A binder at this site must match a chemically mixed surface, where a helix carrying both leucines and acidic side chains lies beside a tyrosine-bearing strand. Covering the nonpolar groups displaces water, but any polar group buried along the way needs a new partner. The target is a protein from Erythrobacteraceae annotated as thymidylate synthase, possibly a single domain of it, and the binder is a 121-residue nanobody. Every structure and binding effect described here is a computational prediction, not a measurement.

Target sequence: MDSETVIARNEDIVAREVGGETVLLDLQGGTYYGLNEVGGRIWAMLETDSHSIAAICDVLETEFDAARGELEADVKALTADLKENGLVSLTG

Starting nanobody: QVQLVETGGGSVQAGDSLTLSCAASERVFSFARMGWYRQVPGKEREPVAALGKSGSLMNYADSVEGRFTISRDNAKNTMYLRMSSLKPEDTAVYYCAANREPSEDGSFDYWGQGTQVTVSS

Numbering is sequential along each chain, without an antibody scheme. The starting design engages the target through CDR2, which contains all edited positions from 52 to 59. Each variant is made from, and compared with, the reference, meaning the best design so far. Edits carry forward only when a variant becomes the reference.

## Variant 1

The edits are S to N at position 54 and G to M at position 55. Binder S54 rests against target A77 and L78 and hydrogen-bonds to D81, which G55 only grazes. For this binder, the pair is predicted to hinder binding. No reliable pose emerges. Larger side chains may crowd the helix, but the two effects cannot be separated.

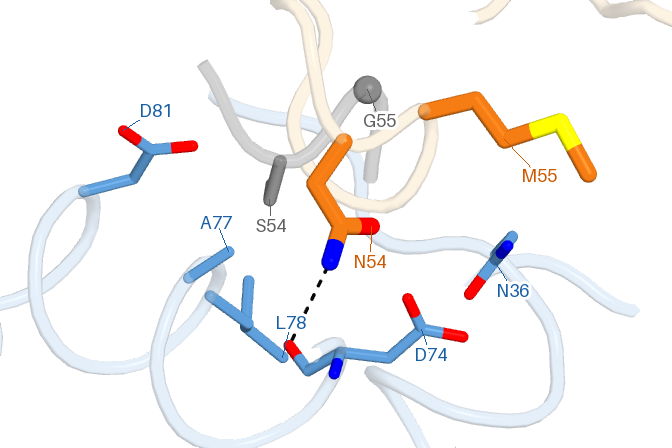
S to N at 54 and G to M at 55 near target N36, A77, L78 and D81, with old side chains gray, new ones orange and target residues blue. Dashes in these pictures mark polar contacts in a single prediction; the text goes by what most predictions agree on, which may be fewer bonds.

## Variant 2

The edit is N to K at position 59, where the asparagine lies against target Y33. If it is made, predicted binding is much better, and this variant becomes the reference. The lysine keeps the Y33 contact and also reaches target T31. Its longer aliphatic stem probably covers the strand better while leaving the charge near solvent.

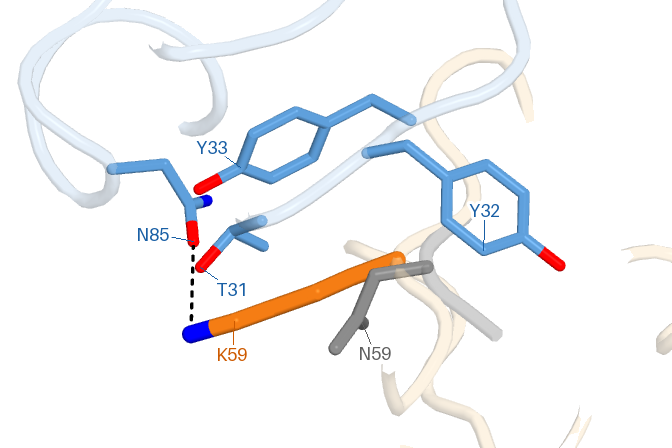
N to K at 59, with target T31, Y32, Y33 and N85.

## Variant 3

The edits are L to Y at position 57 and K to F at position 59. Binder L57 sits among target Y33, L35, D81, L82 and L87, while K59 touches T31 and Y33. In silico, the pair should lower affinity sharply. The complex has no dependable model, leaving it unclear which ring is responsible.

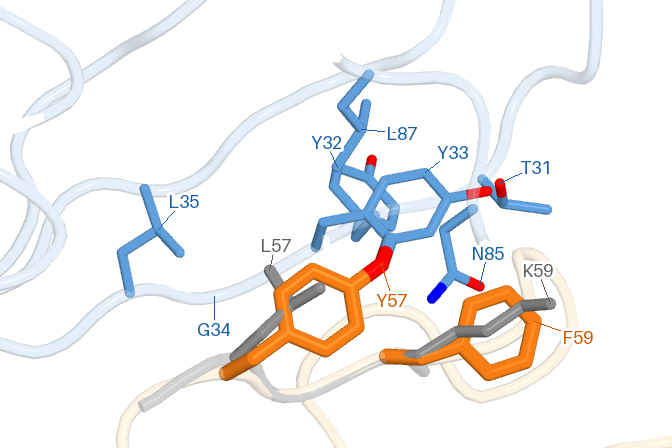
L to Y at 57 and K to F at 59, with target T31, Y33, L35 and L87.

## Variant 4

The edits are R to S at position 33 in CDR1, S to K at position 54 and M to N at position 58. Binder R33 forms a salt bridge with target E84, and S54 contacts A77, L78 and D81. M58 pairs its backbone with target G34 and lies over G34 and L35.

The variant is predicted to bind far more loosely than the reference. K54 finds a salt bridge with target D74, but S33 makes no lasting contact and N58 keeps only the backbone bond. Binder S56 also loses its L78 contact and a hydrogen bond to N36. The new ion pair apparently cannot offset these combined losses.

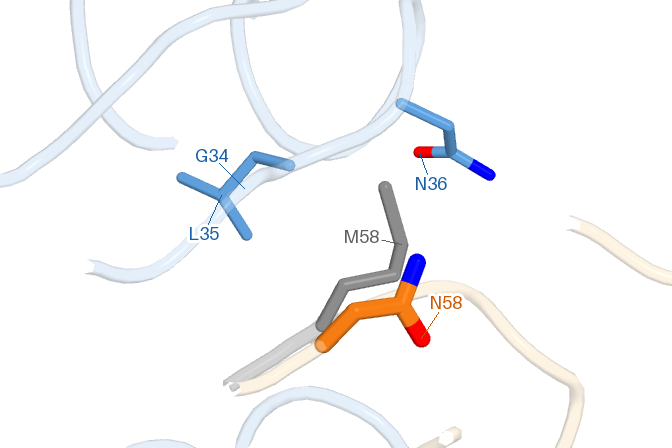
M to N at 58, with target G34, L35 and N36.

## Variant 5

The edit is S to T at position 56. The serine touches target L78 and hydrogen-bonds to N36, including backbone to backbone. The variant is a weaker predicted binder than the reference. Threonine contacts N36 and L78 without the hydrogen bonds, suggesting that its added methyl disturbs a close fit.

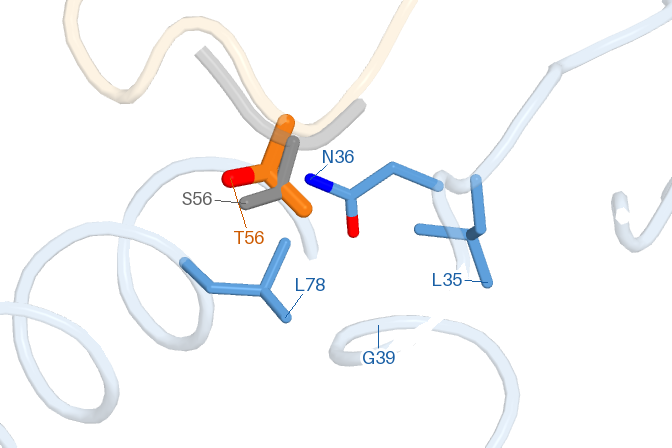
S to T at 56, with target L35, N36, G39 and L78.

## Variant 6

The edit is L to Y at position 57 alone, in the largely nonpolar pocket of target Y33, L35, L82 and L87. For this binder, it is predicted to hinder binding severely. No trustworthy pose is found, so this edit could suffice to explain variant 3. The pocket may offer neither room nor a partner for the hydroxyl.

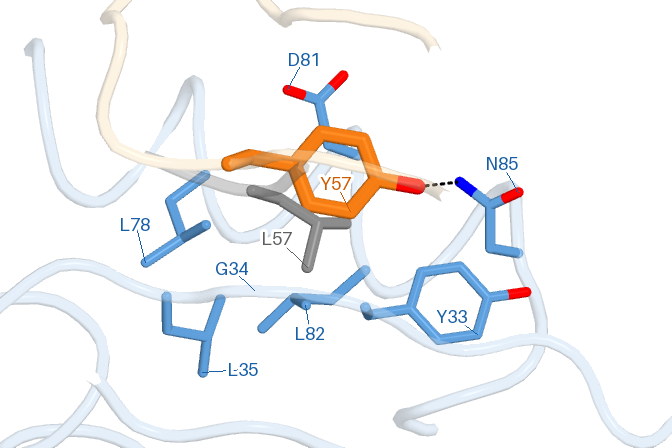
L to Y at 57, with target Y33, L35, L78, D81 and L82.

## Variant 7

The edits are S to Y at position 54, beside target A77, L78 and D81, and L to Q at position 57, in the pocket. If both are made, predicted binding is much poorer. The binder's placement is uncertain. Crowding at the helix and burial of a polar amide are both plausible causes.

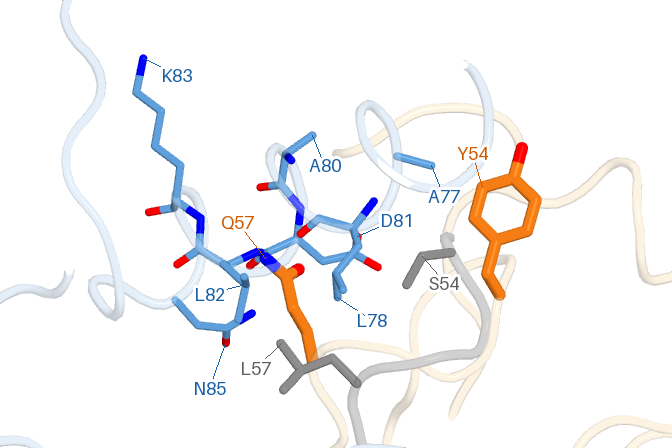
S to Y at 54 and L to Q at 57, overlaid on the reference pose, with target A77, L78, D81 and L82.

## Variant 8

The edit is G to T at position 55, where glycine only brushes target N36 and D81. In silico, it should leave affinity about the same, and the reference stands. Threonine just skims N36, and binder S54 loses a hydrogen bond to D81. The position seems to have room for a small side chain.

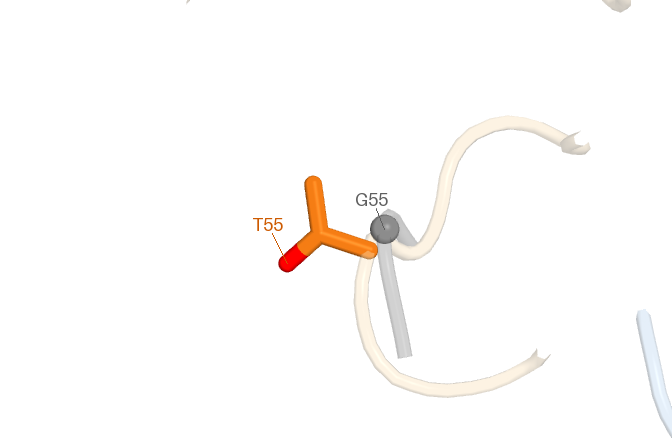
G to T at 55, with no target residue close enough to draw.

## Variant 9

The edits are S to L at position 54, S to R at position 56 and K to M at position 59. The old residues bond to target D81, bond to N36 and lie against T31 and Y33, respectively. Predicted binding is far looser than for the reference. No credible pose results. Bulky replacements for the serines may obstruct docking, though no edit is isolated.

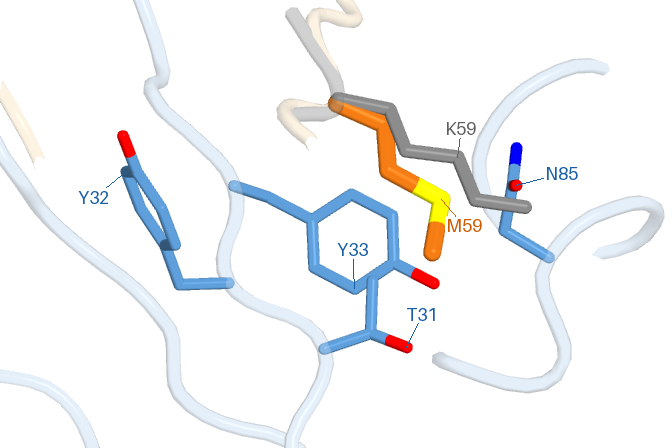
K to M at 59, overlaid on the reference pose, with target T31, Y32, Y33 and N85.

## Variant 10

The edits are S to Y at position 54, M to K at position 58 and K to N at position 59. The old residues touch the target helix, G34 and L35, and T31 and Y33, respectively. This variant is expected to be a much weaker binder. Its pose is unresolved, but it reverses the favorable edit of variant 2, which probably contributes.

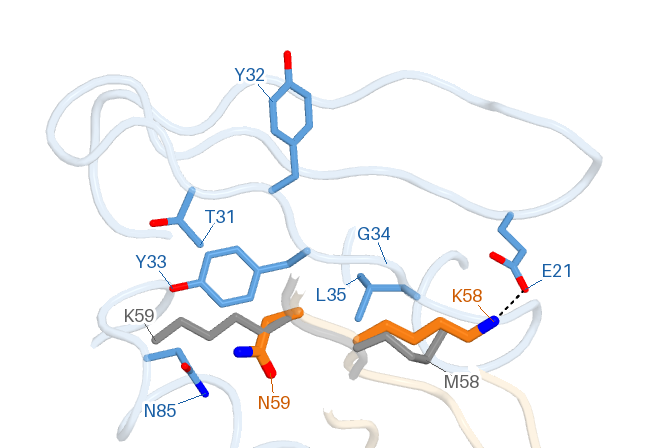
M to K at 58 and K to N at 59, with target T31, Y33, G34 and L35.

## Variant 11

The edit is G to R at position 52, where glycine makes only glancing contact with target D81. For this binder, it is predicted to hinder binding. Arginine nevertheless lies against D81 and forms a salt bridge with target E84. The contacts do not explain the loss, although desolvating and ordering a long charged chain may be costly.

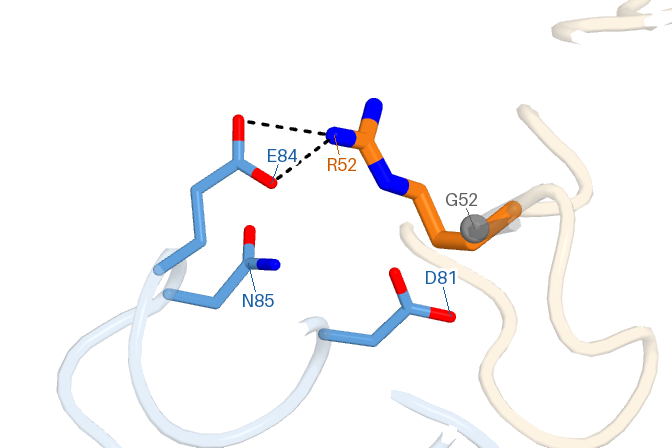
G to R at 52, with target D81, E84 and N85.

## Variant 12

The edits are G to N at position 55, marginally in contact with target N36 and D81, and M to Y at position 58, over G34 and L35. If both are made, modelled binding is much poorer. N55 gains a backbone hydrogen bond with N36, and Y58 keeps the methionine's contacts while also reaching N36. These additions leave the decline unexplained.

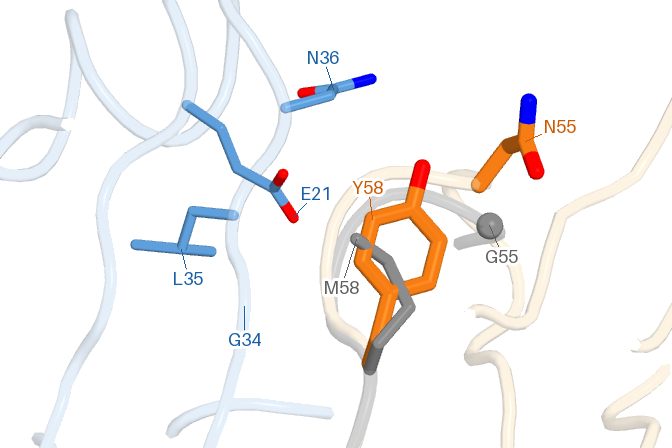
M to Y at 58 and G to N at 55, with target E21, G34, L35 and N36.

## Variant 13

The edits are G to N at position 52, G to T at position 55 and L to F at position 57. Both glycines are at the margin of target D81, and L57 occupies the pocket. In silico, the combination should raise affinity, and it becomes the reference.

N52 hydrogen-bonds to D81, F57 extends the pocket contacts to L78 and N85, and T55 only skims N36. Binder R33 gains a salt bridge with D81 and K59 reaches N85, while S54 loses its A77 and L78 contacts and its backbone bond to D81. Fuller pocket filling and new partners for D81 are plausible causes, though neither is isolated. The contrast with tyrosine suggests that the pocket accepts a ring without a hydroxyl.

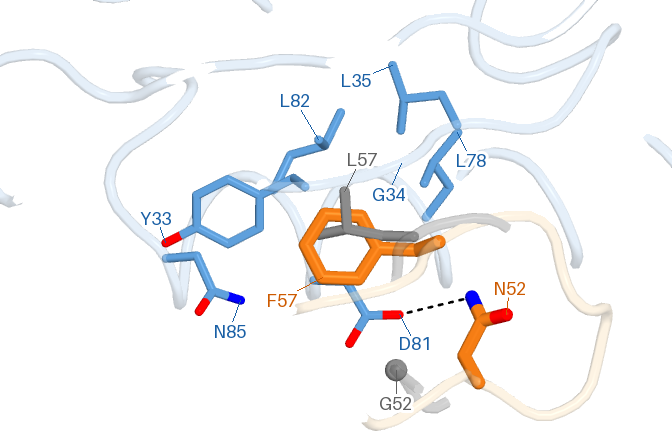
L to F at 57 and G to N at 52, with target Y33, L35, L78, D81, L82 and N85.

## Variant 14

The edits are F to D at position 29 in CDR1 and K to M at position 53. Neither old residue contacts the target persistently in the reference. The variant is predicted to bind far more tightly and becomes the reference.

Neither new residue makes lasting contact either. Binder T55 now settles against target A77 and L78, and S56 rests on N36 without its backbone bond. The effect may be indirect, through loop conformation, and cannot be assigned to either edit.

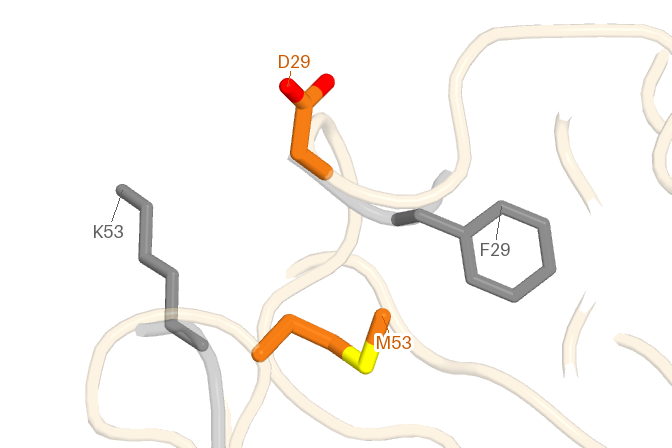
F to D at 29 and K to M at 53, with no target residue close enough to draw.

## Variant 15

The edits are N to G at position 52, M to P at position 58 and K to N at position 59. Binder N52 bonds to target D81, M58 pairs with G34, and K59 lies on Y33 and bonds to N85. The variant is a far weaker predicted binder, with no reliable pose. Proline lacks the backbone NH used in strand pairing, but the two reversions may also contribute.

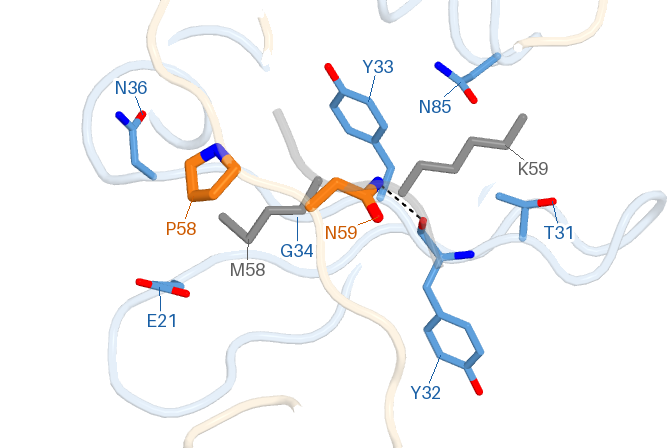
M to P at 58 and K to N at 59, with target Y33, G34 and N85.

## Variant 16

The edits are S to T at position 56, against target N36, and K to M at position 59, which contacts Y33 and N85. For this binder, the pair is predicted to hinder binding greatly. Contacts with N36 and Y33 persist, but methionine cannot replace the hydrogen bond to N85, and binder D62 loses its bond to target T31. Lysine's amine probably matters, although threonine at 56 is already unfavorable in variant 5.

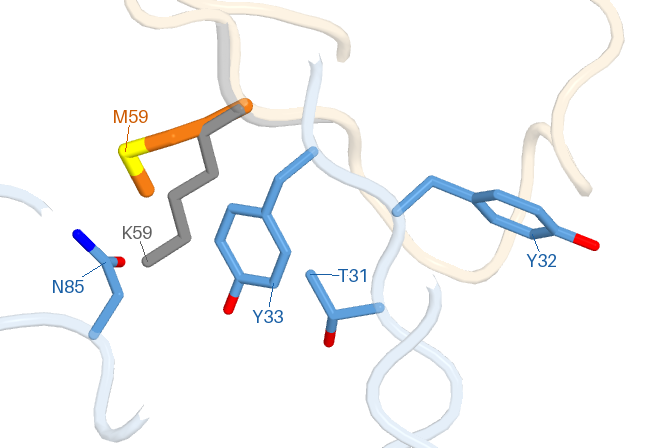
K to M at 59, with target T31, Y32, Y33 and N85.

## What the predictions favor

The best design is variant 14, which has a confidently modelled interface and far better predicted binding than the start. It carries D29, N52, M53, T55, F57 and K59.

Final nanobody: QVQLVETGGGSVQAGDSLTLSCAASERVDSFARMGWYRQVPGKEREPVAALNMSTSFMKYADSVEGRFTISRDNAKNTMYLRMSSLKPEDTAVYYCAANREPSEDGSFDYWGQGTQVTVSS

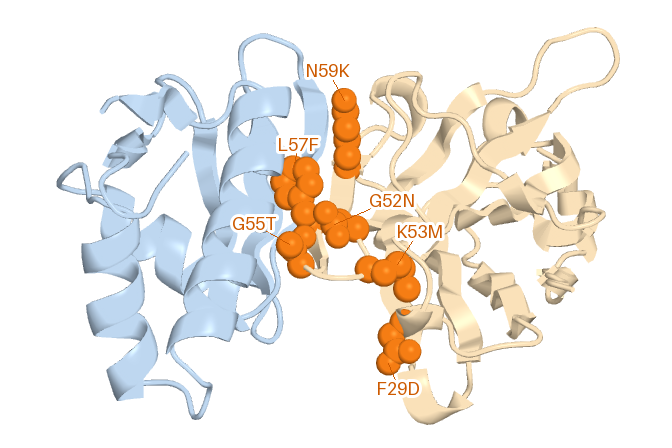
The final complex, with the target pale blue, the binder pale orange and side chains that differ from the start as orange spheres.

The predictions favor a nonpolar side chain at binder position 57, with phenylalanine filling the pocket of target Y33, L35, L78, L82 and L87. Along the strand, binder M58 and framework Y60 pair their backbones with target G34 and Y32, and binder D62 bonds to T31. Position 59 favors lysine, whose stem can cover target Y33 while its polar tip reaches N85.

At the helix, binder R33 and N52 supply charged and neutral partners for target D81, and T55 covers A77 and L78. The small serines at 54 and 56 are best retained. Binder D29 and M53 are favored as a pair, despite lacking steady contacts.

The predictions argue against tyrosine at 57, threonine at 56 and arginine at 52. Larger residues at 54 and replacements for M58 also fare poorly, though only in combined edits. An added salt bridge or hydrogen bond does not by itself ensure better predicted binding.